# An antibody Fv against a phage head-tail adaptor

Our target is a phage head-tail adaptor from Alphaproteobacteria: MALLDIDAGRLTARLVLERPGAVEDGQGGAATGFVELARVWALVEPRSFAEEEKGPGLVATVTHHVTVRARGDLVAGQRFRKGARVFDILAVRDPDETGRFQLALCREVTG

Our starting Fv, its heavy (H:) and light (L:) chains each numbered sequentially: VH: QVQLQESGPGLVKPSQTLSLTCSFSGFSINAEGIESGWIRQPSGKGLEWLAYIDQEGDTVYNPSLKSRLTISKDTSKNQVSLKITSVTAADTAVYFCARQYDNTADYWGQGTLVTVSS VL: DIQMTQSTSSLSASVGDRVTITCRASQRISINLAWYQQKPGKAVKLLIYYASNLQSGVPSRFSGSGSGTDYTLTISSLQQEDFATYFCQQIFTYPLTFGQGTKLEIK

Predicted complex (target, then binder):
Amino acid sequence: MALLDIDAGRLTARLVLERPGAVEDGQGGAATGFVELARVWALVEPRSFAEEEKGPGLVATVTHHVTVRARGDLVAGQRFRKGARVFDILAVRDPDETGRFQLALCREVTG
Amino acid sequence: QVQLQESGPGLVKPSQTLSLTCSFSGFSINAEGIESGWIRQPSGKGLEWLAYIDQEGDTVYNPSLKSRLTISKDTSKNQVSLKITSVTAADTAVYFCARQYDNTADYWGQGTLVTVSS
Amino acid sequence: DIQMTQSTSSLSASVGDRVTITCRASQRISINLAWYQQKPGKAVKLLIYYASNLQSGVPSRFSGSGSGTDYTLTISSLQQEDFATYFCQQIFTYPLTFGQGTKLEIK
Repeated sequence: MALLDIDAGRLTARLVLERPGAVEDGQGGAATGFVELARVWALVEPRSFAEEEKGPGLVATVTHHVTVRARGDLVAGQRFRKGARVFDILAVRDPDETGRFQLALCREVTG
Repeated sequence: QVQLQESGPGLVKPSQTLSLTCSFSGFSINAEGIESGWIRQPSGKGLEWLAYIDQEGDTVYNPSLKSRLTISKDTSKNQVSLKITSVTAADTAVYFCARQYDNTADYWGQGTLVTVSS
Repeated sequence: DIQMTQSTSSLSASVGDRVTITCRASQRISINLAWYQQKPGKAVKLLIYYASNLQSGVPSRFSGSGSGTDYTLTISSLQQEDFATYFCQQIFTYPLTFGQGTKLEIK
């Protein structure tokens, strides 16, 4: 079996999931920003470029694999945050083809 | 064994800042996966989730109140505090502190009534 | 925000009855739902998490079920101490909103 064998007990990091959304800019309008959705348990795994998928739409900037329990609302364009660390979600996969988990291919934003 | 105790002013005048403190015992507010925070209940109304702070000091606020809320913690005293600025009569409520684990409030304090009145 | 609706604000039943309390979410919440018991002047008590998991120390006469948008709390044989107000809460996305409550009156 080539798929990662995932146990929920390995989801030991506590992350904030955020989506793009309108944020008040103090001028009566809305600015682009991020809105917190929930805190989730995750497995956060650093990756090298050599392990990056070469499929359509993926870029050579994946830095982390983030595995969470499956959510109906987890999509590319969202991000995870842990304190000052931010992980942009580039793509979402079913890592073991069971529908129980989702693997987010992430790029950590460097400040 | 786990206990949560709210402390608040009872009466606050409109436009002032409401300050609340929760003392926790039986666990550390810095325990992994533990979040600490506040829920309120206006008289005759439902519960309203306000704000939580995690073990690393990371905060989440109810967006409808975010501009007026500040949550903070004092690790040495095992305490969490909430401030609400520019209060009005709509902020009159029973305020509960709560421990949150895995997004559920598994322990609550008994609540403290805060009345906003001239 | 996800709106949580408890269609019944007050419910009367007798000791020994089977009681169900319903909760509906304005969108799918994938079993991310908790149930709480509130008695006047007392700390609120968690009963059920993730729709169906019984919290430690809660009597086995309490159970939860549901999926998608529709959830129920069931008390299989009502006791005198079960007089309380019951709230659901979605635990899926912030803000973690509550239903307005269902007051259970004994007799």

Every structure and outcome here comes from computer prediction, with nothing measured in a lab.

## The heavy loops facing target R14 and R39

Our first mutant swaps D to G at position H:58 and F to A at L:92. The aspartate makes a salt bridge to target R81 and hydrogen bonds to R39 and G83; the phenylalanine rests against target R71 and D73. Against the starting design, our first baseline, predicted binding is weaker. No reliable pose emerges, so we can only suspect that those side chains are missed.

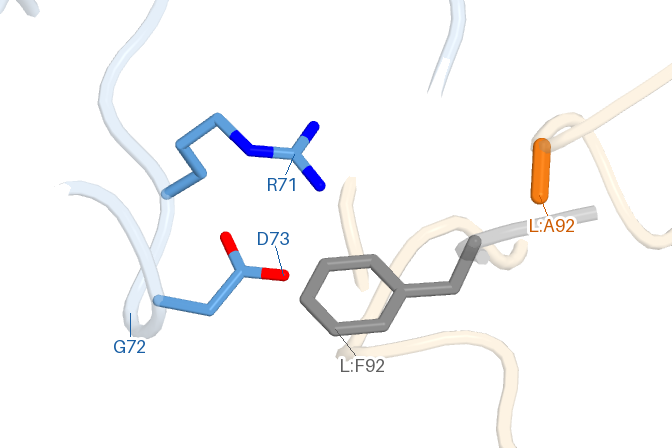
F to A at L:92 beside R71 and D73, with the old side chain gray, the new one orange and target residues blue. Dashes in these pictures mark polar contacts in a single prediction; the discussion ignores those that don't recur across predictions.

Next come D to N at H:54, which pairs with R39, and N to F at H:103, which hydrogen-bonds to R14 and the R39 backbone. These leave us a weaker predicted binder. The pose is uncertain, but removing polar partners from two arginines is plausibly costly.

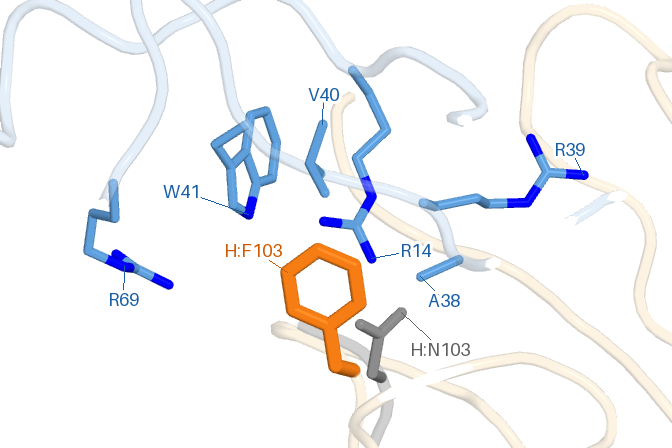
N to F at H:103, overlaid on the baseline pose near R14, R39 and W41.

Now take D to Q at H:58, the partner of R81, and D to R at H:102, which pairs with R14 and hydrogen-bonds to W41. What follows in the model is impaired binding. Again we have no trustworthy pose, though the added positive charge may suit these arginines poorly.

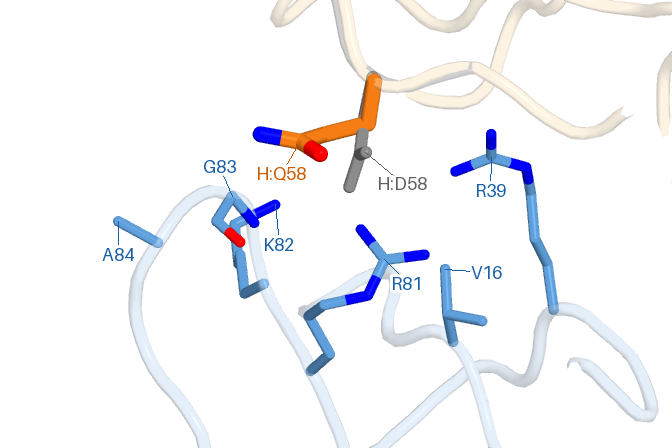
D to Q at H:58, overlaid on the baseline pose near R39, R81 and G83.

## The light chain and the target's arginines

We turn to S to D at L:52 and L to Y at L:96, where neither original residue keeps contact with the target. Predicted binding comes out far stronger than the baseline's, and both swaps carry forward.

L:D52 forms a salt bridge with R100, and L:Y96 hydrogen-bonds to R14. The pose also shifts: H:E35 and H:D54 give up contacts with R39, while H:E32, H:E35 and H:D102 settle against T12, W41 and R69, respectively. The gain could reflect either new bond or the whole rearrangement.

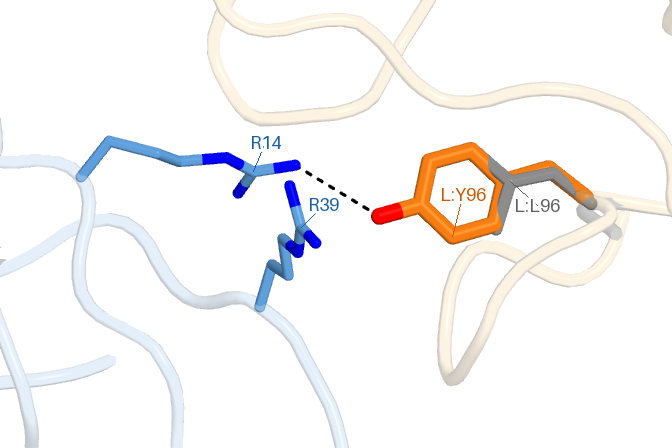
L to Y at L:96 near R14 and R39, with the previous binder overlaid on the new pose.

Into this baseline go Y to A at L:49 and Y to V at L:50. The first tyrosine grazes R69, and the second lies against it. The pair greatly loosens modelled binding. Neither replacement holds a contact, suggesting that R69 benefits from a broad aromatic face.

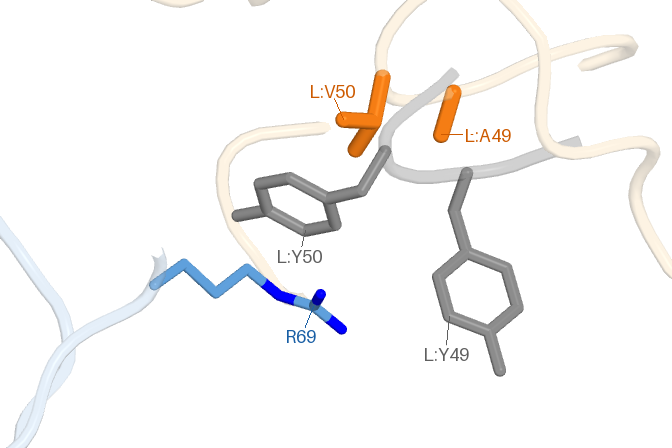
Y to A at L:49 and Y to V at L:50, beside R69.

## CDR-H1 and the patch around W41

Consider G to L at H:33, which just brushes T12 and W41, and N to H at L:32, which brushes A70. Compared with the baseline, computed binding is stronger, and we keep both. H:L33 nestles against G9, T12 and W41, while L:H32 only skims A70 and R71. New hydrophobic packing is a plausible cause, although the swaps are never separated.

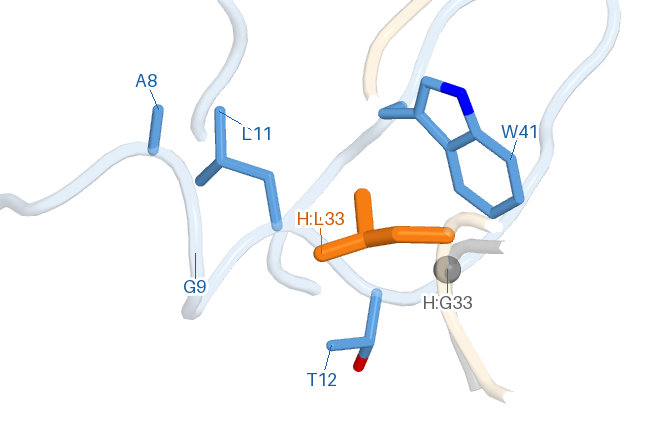
G to L at H:33, among G9, T12 and W41.

The next mutant has L to Y at H:33, on that same patch, and Y to E at H:52, which has no lasting contact. This leaves a much weaker predicted binder. H:E52 gains a salt bridge to R14, but H:Y33 retains only W41. Perhaps tyrosine fits poorly, or the ring at H:52 supports the binder's own loops.

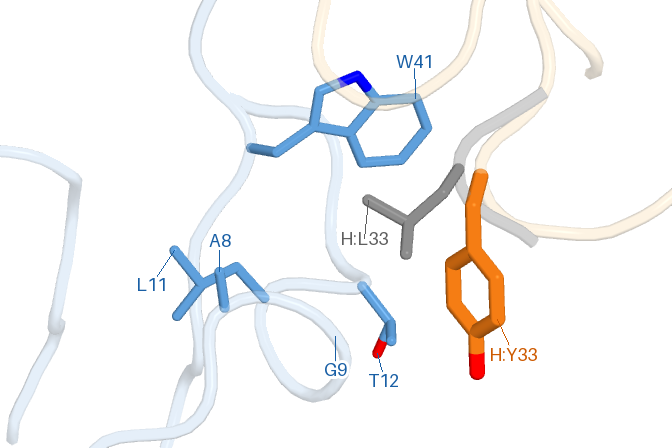
L to Y at H:33, near G9, T12 and W41.

Now we change E to D at H:35, which pairs with R14 and leans on W41, and T to Q at L:93, which skims L37, A38 and R71. A large predicted impairment follows. H:D35 keeps the salt bridge but loses W41, H:N103 loses its bond to R14, and L:Q93 grazes only L37. Glutamate's reach may matter as well as its charge.

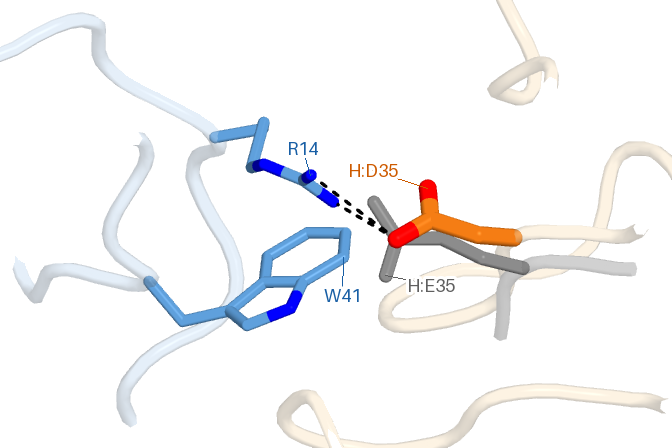
E to D at H:35, beside R14 and W41.

Then comes L to F at H:33, our contact with G9, T12 and W41, alongside Y to Q at L:96, by now only lightly touching R14 and R39. Modelled binding comes out weaker than the baseline's. H:F33 meets A8, L11, T12 and W41, but L:Q96 holds no contact and H:V60 leaves R39. Losing the tyrosine may outweigh whatever phenylalanine offers.

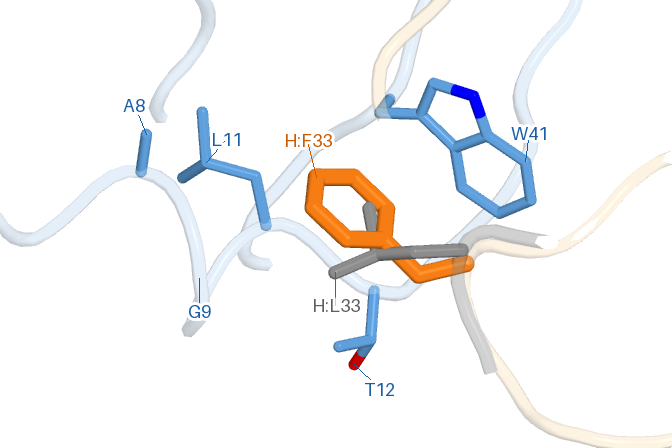
L to F at H:33, near A8, L11, T12 and W41.

## The CDR3 loops at R14 and R39

Here we combine E to P at H:32, N to D at H:103 and Y to Q at L:94. The glutamate rests on T12, the other two hydrogen-bond to R14, and the tyrosine also lies against R39. Built into the baseline, the swaps tighten predicted binding, and all three stay.

H:P32 keeps T12, H:D103 makes a salt bridge to R14, and L:Q94 stays against R39 while hydrogen-bonding to its backbone. A second acid at R14 looks helpful, but we cannot divide up the credit.

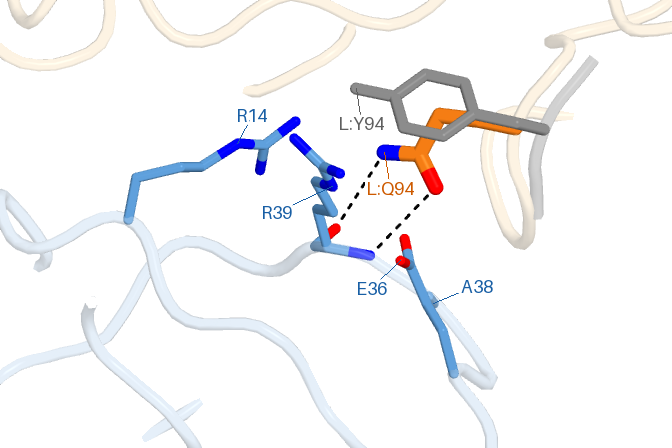
Y to Q at L:94, near R14 and R39.

## Around W41, L37 and R69 to G72

Next are Q to N at H:55, Y to N at L:50 and T to S at L:93. The first two residues rest on W41 and R69, respectively; the threonine skims L37, A38 and R71. Against the baseline, predicted binding is about equivalent, so we keep none. Both asparagines make only faint contact, perhaps offset by new hydrogen bonds from L:S93 to the L37 backbone and from L:H32 to that of A70.

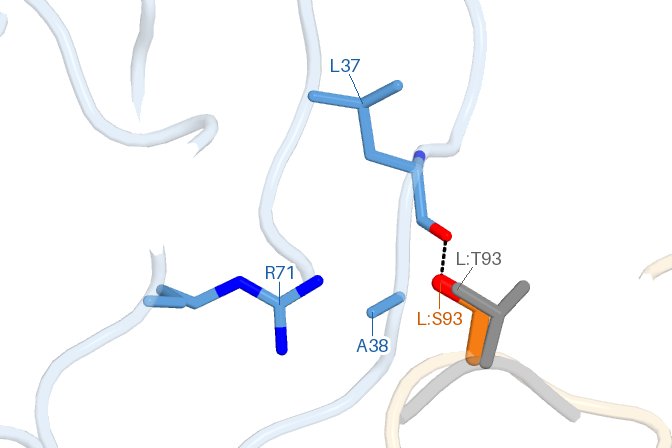
T to S at L:93, near L37, A38 and R71.

What about Q to R at H:55, against W41, with S to A at L:30, which touches R71 and hydrogen-bonds to the G72 backbone? These leave a roughly equal predicted binder, and the baseline stands. H:R55 bonds to the T12 backbone, while L:A30 keeps only R71. One hydrogen bond may simply replace another.

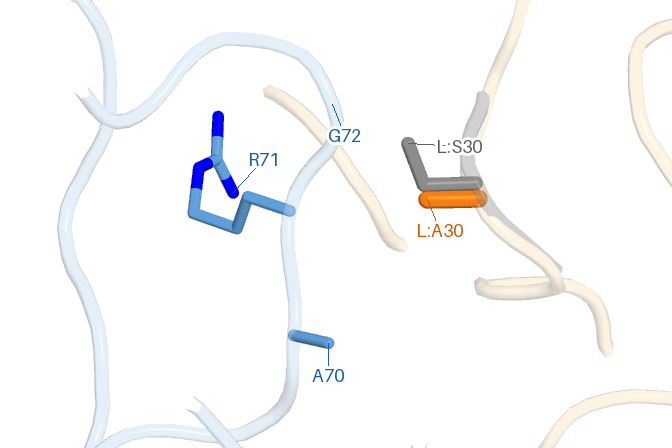
S to A at L:30, beside R71 and G72.

We now swap L to K at H:33, currently against G9 and W41, and again T to S at the lightly engaged L:93. The model shows no net effect, and neither is kept. L:S93 meets A38. H:K33 lies along L11, T12 and W41 and hydrogen-bonds to the A8 and L11 backbones, possibly compensating as H:P32 loses T12.

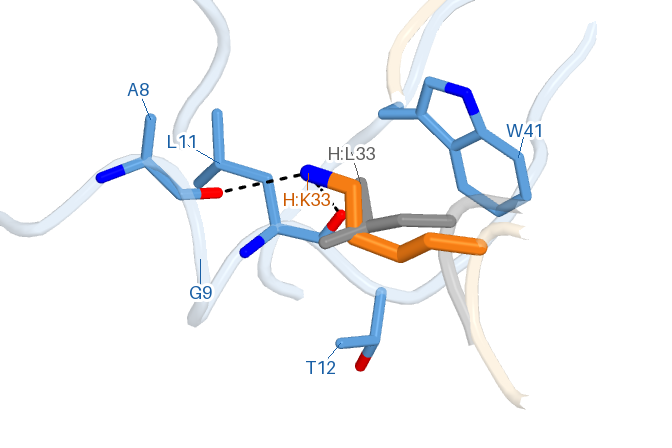
L to K at H:33, among A8, L11, T12 and W41.

## CDR-H3 beside G9, and the light loops

Take Y to L at H:101, which merely grazes G9, and S to H at L:30, our contact with R71 and G72. Computed binding comes out far weaker than the baseline's. L:H30 preserves serine's contacts, but H:L101 has no steady partner, H:P32 loses T12, and H:L33 moves from G9 to T12. The tyrosine may help position CDR-H1.

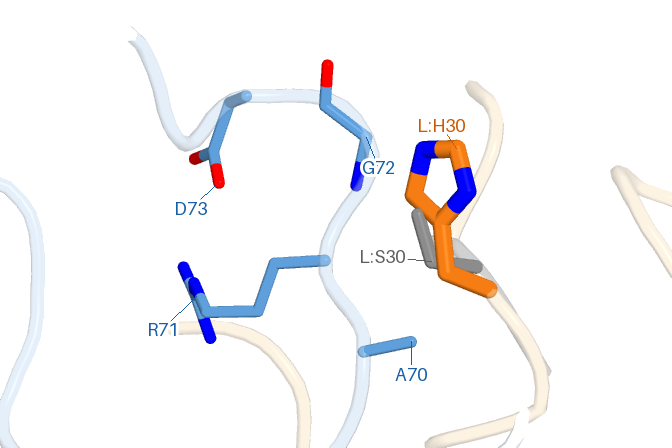
S to H at L:30, near R71, G72 and D73.

Now try Y to F at H:101 and Y to V at L:96. These tyrosines make only glancing contact, the first with G9, the second with R14 and R39. Placed in the baseline, the swaps sharply loosen predicted binding. Neither replacement keeps a contact, and L:Q94 loses its bond to the R39 backbone. Those small losses hardly explain so large a drop; the tyrosines may have a supporting role.

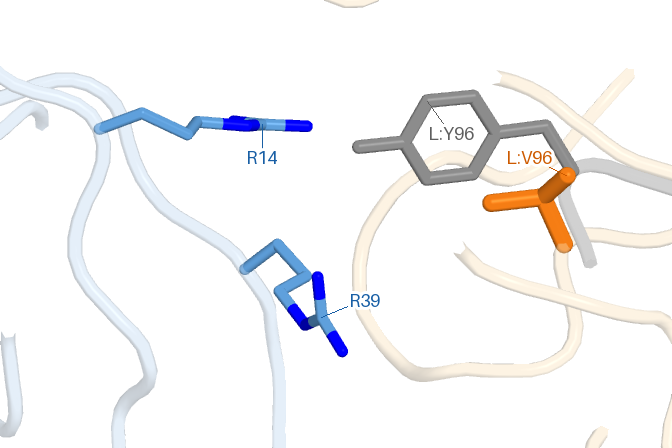
Y to V at L:96, near R14 and R39.

## The whole interface

Our best design is the baseline that emerges from the swaps at H:32, H:103 and L:94. It carries H:P32, H:L33, H:D103, L:H32, L:D52, L:Q94 and L:Y96, and is predicted to bind far better than the start.

Its sequence: VH: QVQLQESGPGLVKPSQTLSLTCSFSGFSINAPLIESGWIRQPSGKGLEWLAYIDQEGDTVYNPSLKSRLTISKDTSKNQVSLKITSVTAADTAVYFCARQYDDTADYWGQGTLVTVSS VL: DIQMTQSTSSLSASVGDRVTITCRASQRISIHLAWYQQKPGKAVKLLIYYADNLQSGVPSRFSGSGSGTDYTLTISSLQQEDFATYFCQQIFTQPYTFGQGTKLEIK

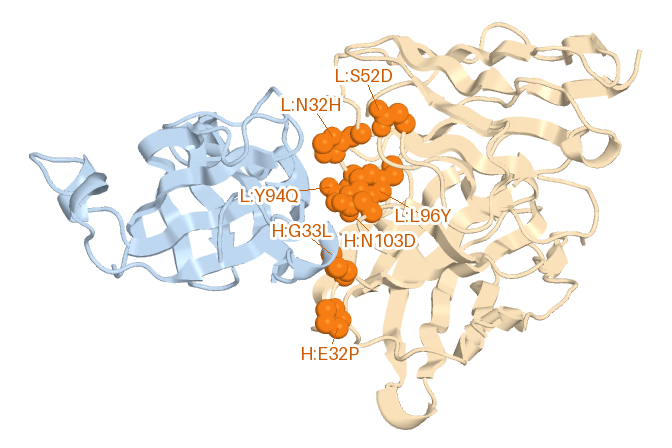
The final complex, with the target pale blue, the binder pale orange and side chains that differ from the start as orange spheres.

So what does this target want? The predictions favor acids facing its basic residues: H:E35 and H:D103 at R14, H:D102 at R69, and H:E56 at K82. They favor leucine at H:33 against W41, with lysine apparently tolerated. Around R39 they favor hydrogen bonds from L:Q94 and H:T59 and packing from H:V60, while the rings of L:Y50 and L:F92 cover R69 and R71.

The cautions all come from paired swaps. With that caveat, the predictions disfavor shortening H:E35, putting an aromatic ring at H:33, and removing both L:Y49 and L:Y50. They also disfavor replacing H:Y101 or L:Y96, however little those tyrosines touch the target.